Reading a helical protein surface through single changes in a small binder

The surface this binder covers is built mostly from helices, with a few loop residues at its edges. Valines and isoleucines give it a greasy centre, a phenylalanine sits toward one side, and acidic residues, along with a few basic and polar ones, surround them. It belongs to an Immunity protein 63 domain-containing protein from Bacteria. Immunity proteins typically protect bacteria from toxins, often those made by their own kind.

Target sequence: MIIKLKNKIESEVAKIGNLKLDEFGIYFSEQPSYYPEGISVIEDGNGRYNLVFTERGEITSEIPKLDDNEVTYQILKIIIKNISSHNIDEKDVDLIDNLIKNNEFEKVSQLVEKVQENRYRYEKELFEKISPLYTSWYEREHS

The binder is a 64-residue minibinder with three helices and a loop at its end.

Starting binder sequence: NMSLEEAIEIIQKLVKELGKKKGLSEEEAEDIIEKYTEFVKEFKGPFSPSSIVRYFLQNPDLFP

Modelled complex:
């Protein structure tokens, strides 16, 4: 069951790049145990899954009772947001920094909004390569 | 290199000014400030204004 889910998620991820799930700290466990650092996908024994987020051996968050599509969506969202976070244009960082130094916070606000809208469009494009279902879920979260 | 206090001041300014545009309450802005400052308290490298800006842009979900 969890091996079938892992294969499904790997297949979906392959649509947006040659990416390895463990490079994002995402692990799959057939046992009711979790890794001390990262994100563990755990079967709950009722045909569903729990996502367990840990830092330094402590659970920081948990998303319980997810079906196959829901857990797939959550994993894809984590990966896509990670990809987009590393795609930030350093020229925008430098420009915002200069605007802050000059107390031009109205312009900071405008540029931040532009950067975040561009990130949302990029993230949505990645979801669109995978599935209209997951795209519509992502759009609903941001409406 | 800037001090921890200087880094927190940048976060406060960013959140408060951006929050005015979004109509955030003072309580909402303080909660967001607290979330961003946890990064600064855990950061082990030298602080710079650009590193604070980069973190802010990388973590948009903390800011509504």
């Amino acid at each position: 069951m969890i091996i079938k889910l892992k294969n499904k998620i790997e297949s979906e991820v392959a649509k947006i790049g040659n990416l390895k799930l463990d490079e994002f700290g995402i692990y799959f466990s057939e046992q009711p145990s979790y890794y001390p650092e990262g994100i563990s996908v755990i079967e709950d024994g009722n045909g569903r899954y729990n996502l367990v987020f840990t830092e330094r051996g402590e659970i920081t968050s948990e998303i319980p009772k997810l079906d196959d599509n829901e857990v797939t969506y959550q994993i894809l969202k984590i990966i896509i947001k990670n990809i987009s976070s590393h795609n930030i244009d350093e020229k925008d960082v430098d420009l915002i920094d200069n605007l802050i130094k000059n107390n031009e916070f109205e312009k900071v606000s405008q540029l931040v909004e532009k950067v975040q809208e561009n990130r949302y469009r990029y993230e949505k494009e990645l979801f669109e390569k995978i599935s209209p279902l997951y795209t519509s879920w992502y759009e609903r979260e941001h409406s | 290199n800037m001090s921890l206090e200087e880094a927190i001041e940048i976060i406060q300014k960013l959140v408060k000014e951006l929050g005015k545009k979004k109509g955030l309450s003072e309580e909402e802005a303080e909660d967001i400030i607290e979330k961003y400052t946890e990064f600064v308290k855990e950061f082990k490298g030298p602080f710079s204004p650009s590193s604070i800006v980069r973190y802010f842009l990388q973590n948009p979900d903390l800011f509504p």

Nothing described here has been made or tested in a laboratory: the structures and the binding effects alike are computed.

In the starting model, binder helices 1 and 3 do most of the work. On helix 1, K13 and E17 rest against the target's F105, L14 and L18 lie along I100, V108, S109 and V112, and K21 pairs with E113. On helix 3, V53 covers V93 and I96, R54 pairs with E90, and L57 reaches into the greasy centre. In the loop that follows, P60 sits on Q116 and R119, and D61 pairs with K81. Each variant below carries one change and is compared with the incumbent, the best design so far.

1. The first change is L18K, in binder helix 1. In the incumbent, which is the starting design, L18 lies against the target's S109 and V112. Introduced into the incumbent, L18K produces a large predicted loss in binding to the target, so L18 stays. The model gives no reliable placement for K18, and so no new contacts to read. A likely reason is that a charged lysine is a poor replacement for a greasy side chain beside V112.

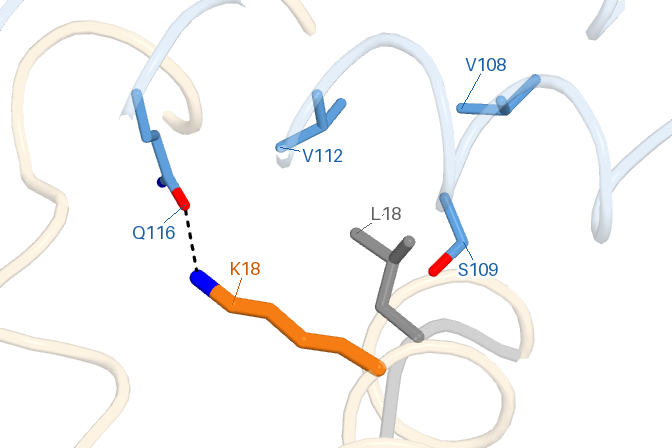
Close-up of L18K, with the old side chain in gray, the new one in orange, and the target's V108, S109, V112 and Q116 in blue. Only one of the repeated predictions is pictured each time, with dashes for its possible hydrogen bonds; the text goes by what most predictions agree on, which may be fewer bonds.

2. The next change is N59E, in the loop after binder helix 3. N59 sits at the margin, only just within reach of the target's R119. The binder with N59E is predicted to be a weaker hit than the incumbent, which is kept. No trustworthy contacts emerge for E59. A negative charge near an arginine might look attractive, so the contacts leave this result unexplained.

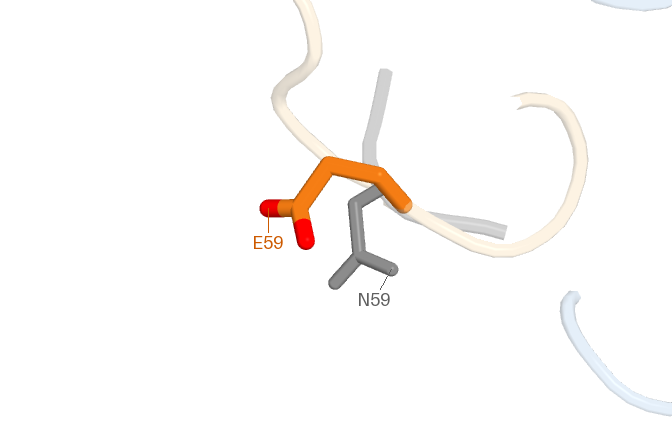
Close-up of N59E, where no target residue is close enough to be drawn.

3. L57V shortens a side chain in binder helix 3. L57 fills a greasy pocket formed by the target's I88, I96, V112 and V115, while its backbone hydrogen-bonds to Q116 and R119. Owing to L57V, the complex is predicted to weaken, and L57 stays. V57 has no dependable modelled position. Valine is still greasy but smaller, so it probably fills the space less well.

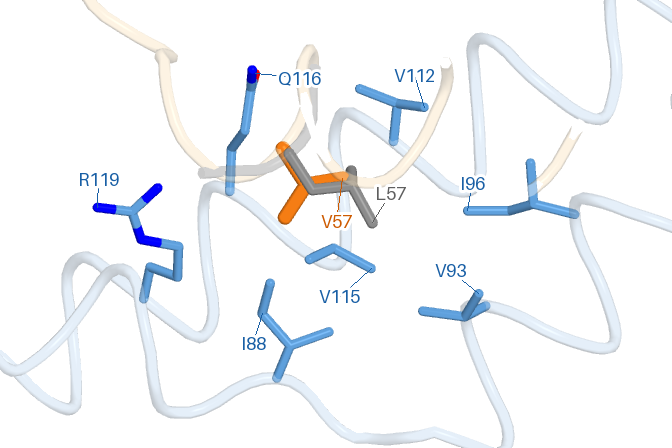
Close-up of L57V, with the target's I88, V93, I96, V112, V115, Q116 and R119.

4. P49K falls at the start of binder helix 3, where P49 makes only slight contact with the target's D97. Given P49K, the variant is expected to fall short of the incumbent in binding the target, so the proline remains. The modelled position of K49 is too uncertain to interpret. Lysine and D97 carry opposite charges, which would seem to favor the change, and nothing in the contacts explains why it does not help.

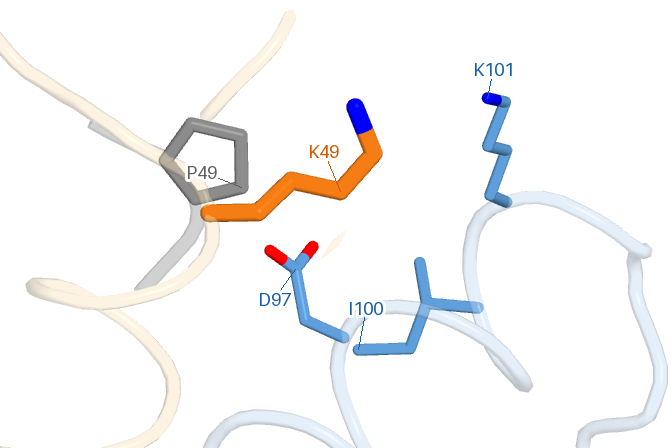
Close-up of P49K, with the target's D97, I100 and K101.

5. E42W replaces an acidic residue in binder helix 2 with a large aromatic one. E42 grazes the target's R56 and does little else at the interface. It is E42W that is being evaluated, and the resulting binder is predicted to be looser on the target than the incumbent, which carries on unchanged. W42 touches R56 no more firmly than E42 did, although E17, elsewhere on the binder, now also rests on E106. Losing a negative charge near R56 may contribute, but the contacts account for little of the drop.

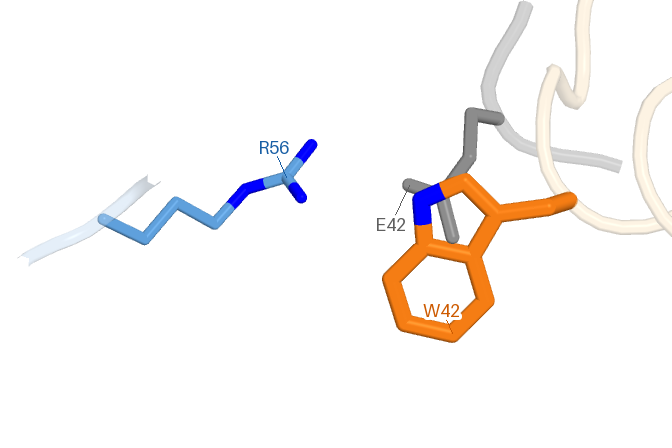
Close-up of E42W, with the target's R56.

6. E17D, in binder helix 1, keeps the negative charge but shortens the side chain by one carbon. E17 lies against the target's F105. Annotation for E17D: affinity-reducing, as predicted, and E17 is retained. The model does not place D17 with confidence. Since the charge is the same, the likely difference is length, with aspartate less able to cover F105.

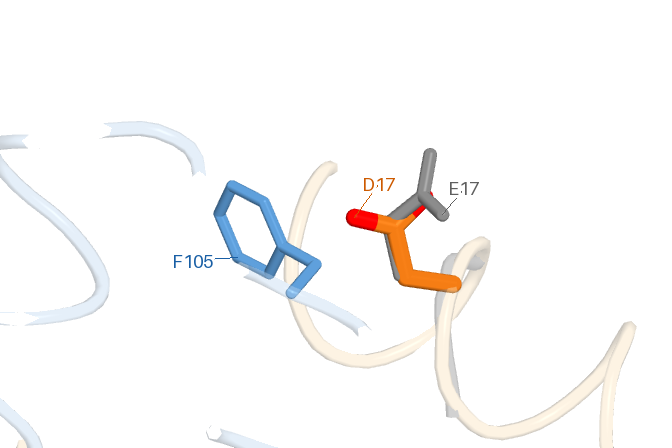
Close-up of E17D, with the variant laid onto the earlier design's pose and the target's F105 shown.

7. P60D puts an acidic residue into the loop after binder helix 3. P60 rests on the target's Q116 and R119. Introduced into the incumbent, P60D produces no net change in predicted binding to the target, and the proline is kept. D60 still rests on Q116 and now forms a salt bridge with R119. The new pairing of opposite charges may simply make up for the proline contacts it replaces.

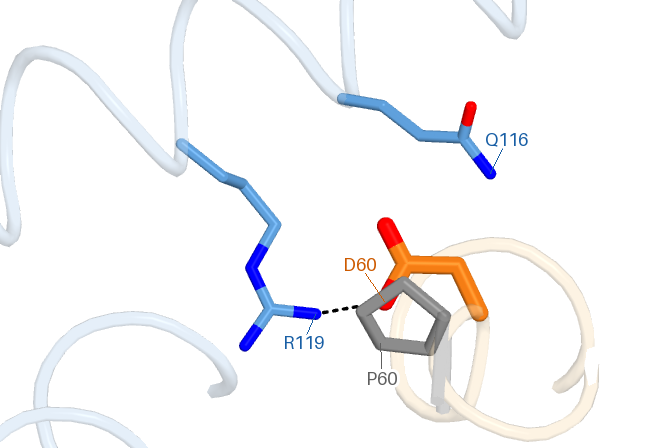
Close-up of P60D, with the target's Q116 and R119.

8. L57T returns to the greasy pocket under binder helix 3, where L57 still touches the target's I88, I96, V112 and V115 and its backbone bonds to Q116 and R119. The binder with L57T is predicted to be a much weaker hit than the incumbent, so L57 stays. T57 cannot be placed reliably. Threonine is both smaller and more polar than leucine, and either property could plausibly count against it here.

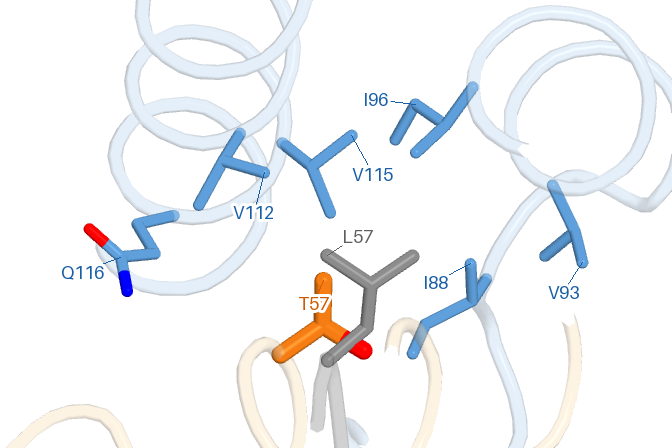
Close-up of L57T, with the target's I88, V93, I96, V112, V115 and Q116.

9. V53I adds a single carbon in binder helix 3. V53 covers the target's V93 and I96. Owing to V53I, the complex is predicted to strengthen by a large margin, and the variant becomes the new incumbent. I53 keeps both contacts and extends to D97 and I100. On helix 1, L18 now touches V108, while K21 leaves E113 to pair with E106 and rest on S109. The likely reason is the larger greasy surface that isoleucine offers, although the shifts on helix 1 may also contribute.

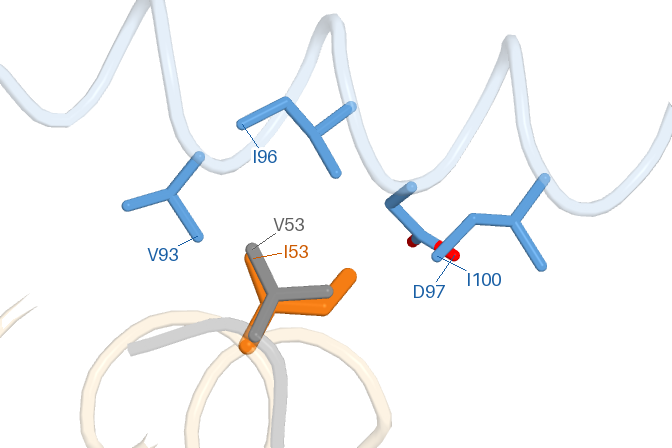
Close-up of V53I, with the target's V93, I96, D97 and I100.

10. L18Q is made in the incumbent that now carries I53. L18, in binder helix 1, lies on the target's V108 and S109. Given L18Q, the variant is expected to fall far short of the incumbent in binding the target, and L18 stays. Q18 hydrogen-bonds to S109, K21 swings back from E106 to E113, and the backbone bond from L57 to Q116 disappears. One polar bond probably does not repay the greasy contact lost with V108.

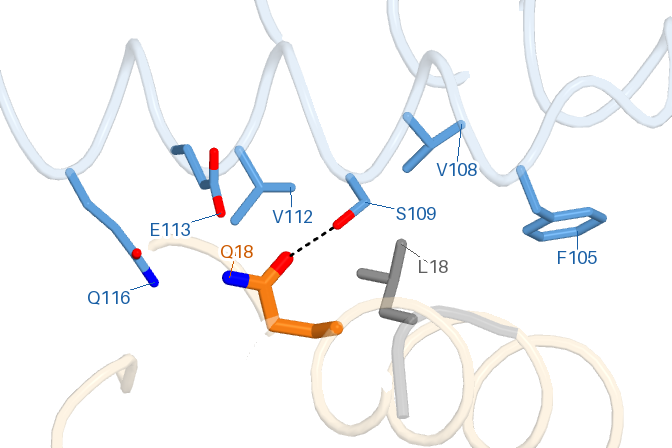
Close-up of L18Q, with the target's F105, V108, S109, V112, E113 and Q116.

11. S50K places a positive charge near the start of binder helix 3. S50 makes only light contact with the target's V93, D94 and D97. It is S50K that is being evaluated, and the resulting binder is predicted to be about as tight on the target as the incumbent, which is left as it was. K50 lies more fully on all three residues and forms a salt bridge with D94, but Q58 loses its contact with I88. The gain in charge pairing may be offset by that loss.

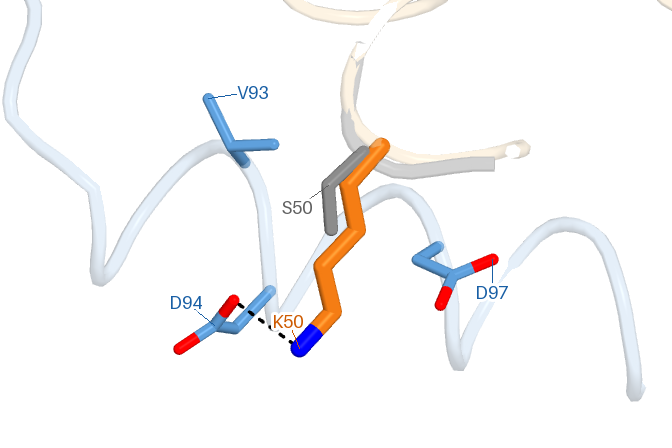
Close-up of S50K, with the target's V93, D94 and D97.

12. L57V is tried in the I53 background. L57 on binder helix 3 still fills the pocket of I88, I96, V112 and V115 on the target, with backbone bonds to Q116 and R119. Annotation for L57V: strongly affinity-reducing, as predicted, so the leucine is kept. V57 has no clear modelled position. As in the starting design, the smaller side chain probably leaves the pocket less well filled.

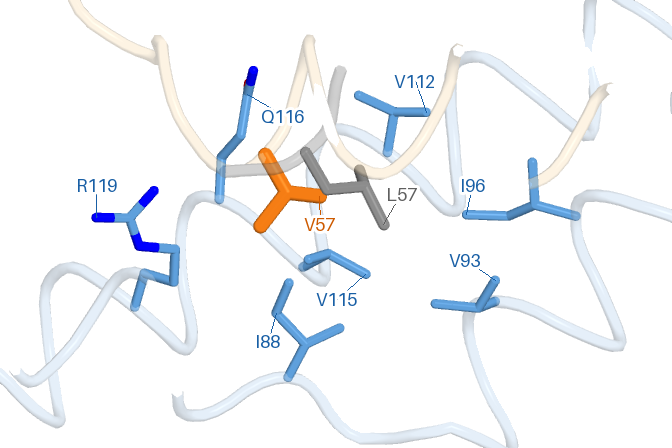
Close-up of L57V in the later background, with the target's I88, V93, I96, V112, V115, Q116 and R119.

13. K13R exchanges one positively charged residue for another in binder helix 1. K13 hydrogen-bonds to the target's N103 and lies against F105. Introduced into the incumbent, K13R produces no net change in predicted binding to the target, and K13 remains. R13 keeps both contacts, and its side chain adds a hydrogen bond to the backbone of I100. The two residues share the same charge and similar contacts, which probably explains the near tie.

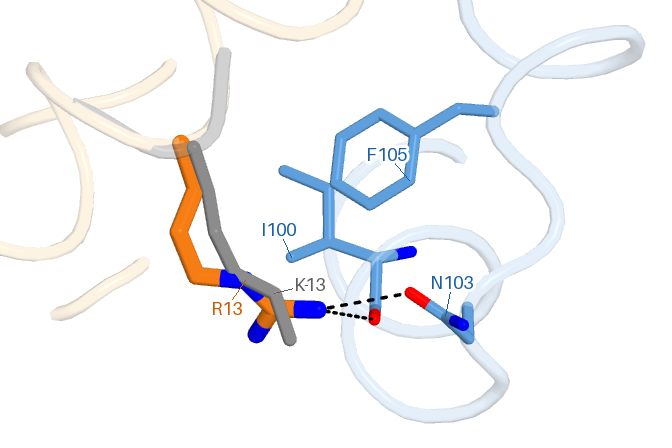
Close-up of K13R, with the target's I100, N103 and F105.

14. R54Y removes a positive charge from binder helix 3. R54 forms a salt bridge with the target's E90. The binder with R54Y is predicted to be a much weaker hit than the incumbent, so the arginine stays. The model offers no firm position for Y54. Tyrosine is normally uncharged and cannot replace the salt bridge with E90, which is the likeliest cause.

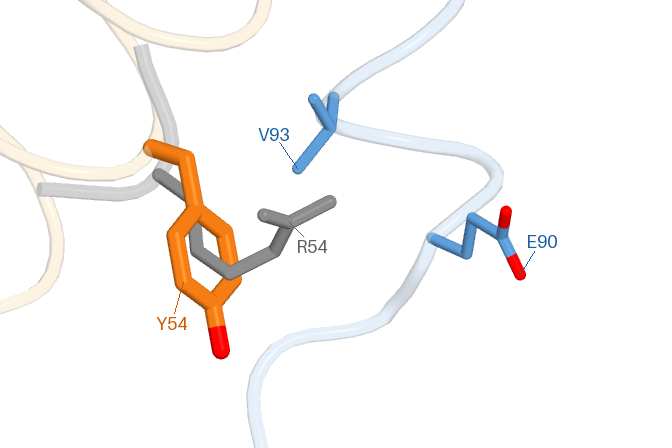
Close-up of R54Y, with the target's E90 and V93.

15. L18V trims the greasy side chain in binder helix 1 that lies on the target's V108 and S109. Owing to L18V, the complex is predicted to stay about as strong as before, and L18 is kept. V18 settles against V112 instead, and K21 trades its salt bridge with E106 for one with E113. Valine is still greasy, which may be why it is tolerated where lysine and glutamine are not.

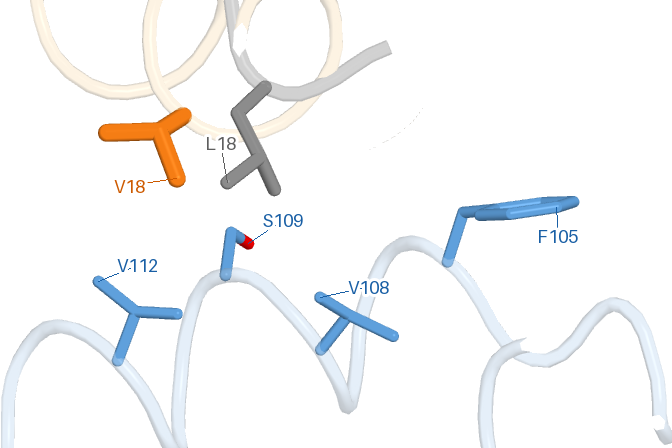
Close-up of L18V, with the target's F105, V108, S109 and V112.

16. L57A cuts the side chain on binder helix 3 back to a single carbon. L57 touches the target's I88, I96, V112 and V115, with its backbone bonded to Q116 and R119. Given L57A, the variant is expected to fall far short of the incumbent in binding the target, and L57 stays. A57 is not placed with any certainty. Alanine is greasy but very small, so most of the pocket contact is probably lost.

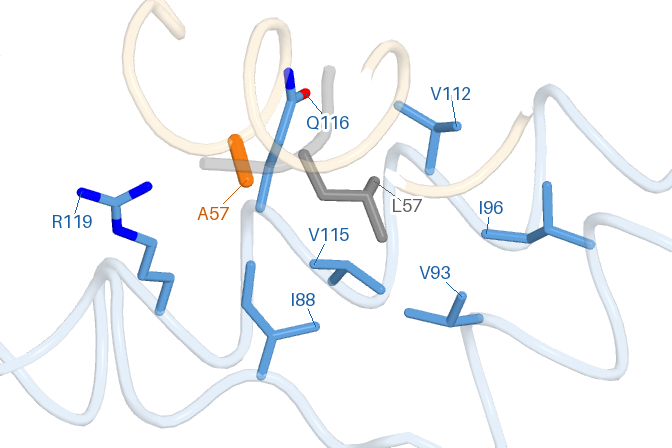
Close-up of L57A, with the target's I88, V93, I96, V112, V115, Q116 and R119.

17. K21Q replaces a charged residue in binder helix 1 with a neutral polar one. K21 forms a salt bridge with the target's E106 and rests on S109. It is K21Q that is being evaluated, and the resulting binder is predicted to be about as tight on the target as the incumbent, which is retained. Q21 stays against E106, while its side chain hydrogen-bonds to S109 and to the backbone of F105. These bonds may compensate for the lost salt bridge.

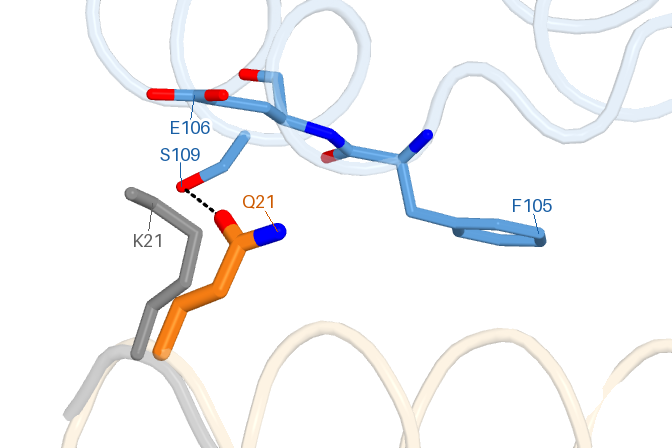
Close-up of K21Q, with the target's F105, E106 and S109.

18. P60L places a greasy side chain in the loop after binder helix 3. In the I53 background, P60 rests on the target's Q116. Annotation for P60L: affinity-enhancing, as predicted, and the variant becomes the new incumbent, carrying both I53 and L60. L60 reaches V115. Nearby, L18 regains V112, K22 pairs with E113, and the backbone of F63 bonds to Q116, while L57 gives up V112, V115 and its own backbone bond to Q116. Greasy contact with V115 is a plausible reason, though so many contacts move that it cannot be singled out.

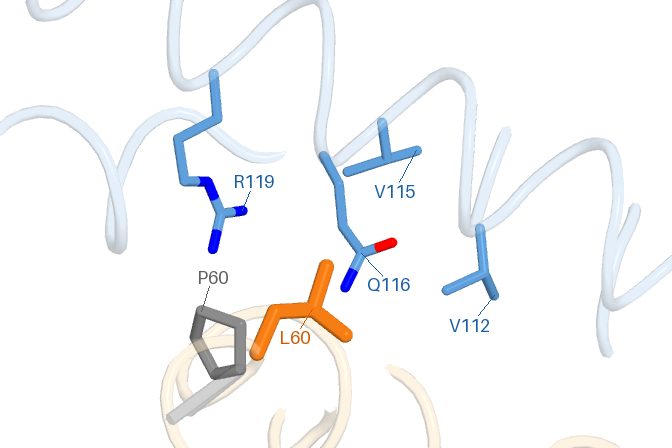
Close-up of P60L, with the target's V112, V115, Q116 and R119.

19. L57Q is made in the incumbent with I53 and L60. L57 on binder helix 3 now touches the target's I88 and I96, and its backbone bonds to R119. Introduced into the incumbent, L57Q produces a large predicted loss in binding to the target, so L57 stays. Q57 has no reliable modelled position. Glutamine is not a small residue, so its polarity is the likelier problem beside two isoleucines.

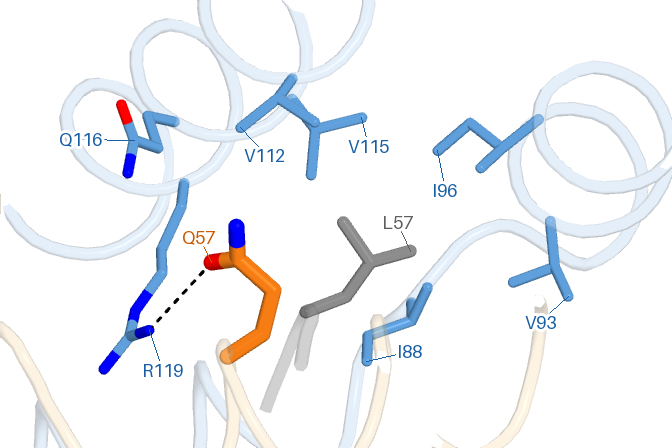
Close-up of L57Q, with the target's I88, V93, I96, V112, V115, Q116 and R119.

The best design overall is therefore the starting binder with V53I/P60L, and it is predicted to bind far better than the start.

Final binder sequence: NMSLEEAIEIIQKLVKELGKKKGLSEEEAEDIIEKYTEFVKEFKGPFSPSSIIRYFLQNLDLFP

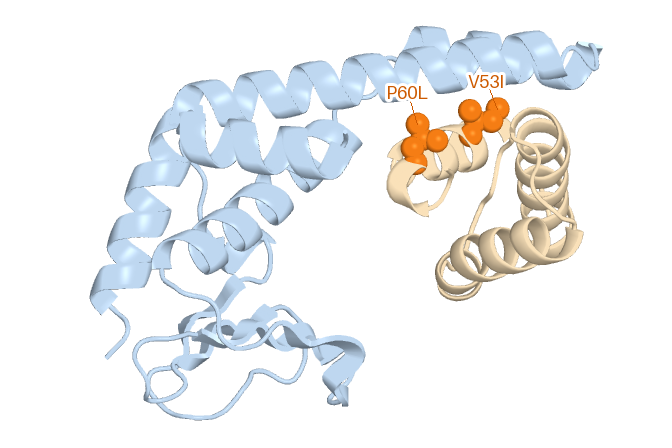
The whole final complex, with the target in pale blue, the binder in pale orange, and the side chains that differ from the start as orange spheres.

What this target wants from a binder, according to the predictions, is first of all a greasy strip along helices 1 and 3. Position 57 is the most demanding: leucine is favored over valine, threonine, alanine and glutamine, which suggests that the side chain must be both greasy and large enough. Position 18 is more forgiving. Leucine and valine are predicted to be about equal there, while lysine and glutamine are strongly disfavored. At position 53, isoleucine is favored over valine, probably because it covers more of the surface around I96 and I100. At position 60, leucine is favored over proline, and aspartate only matches proline, though the leucine result comes with several other shifts in contact.

Around that strip, charge matters in particular places. Arginine at position 54, facing E90, is strongly favored over tyrosine. Glutamate at position 17 is favored over the shorter aspartate beside F105. Other polar positions have more freedom: lysine and arginine are predicted to be equivalent at 13, as are lysine and glutamine at 21, and serine and lysine at 50. An added salt bridge is therefore no guarantee of a gain, as S50K and P60D both show.

The predictions advise against putting polar or charged side chains at 18 or 57, and against shrinking 57. They also favor keeping E42, P49 and N59, but the contacts do not really explain why, so these three are better treated as cautions than as rules.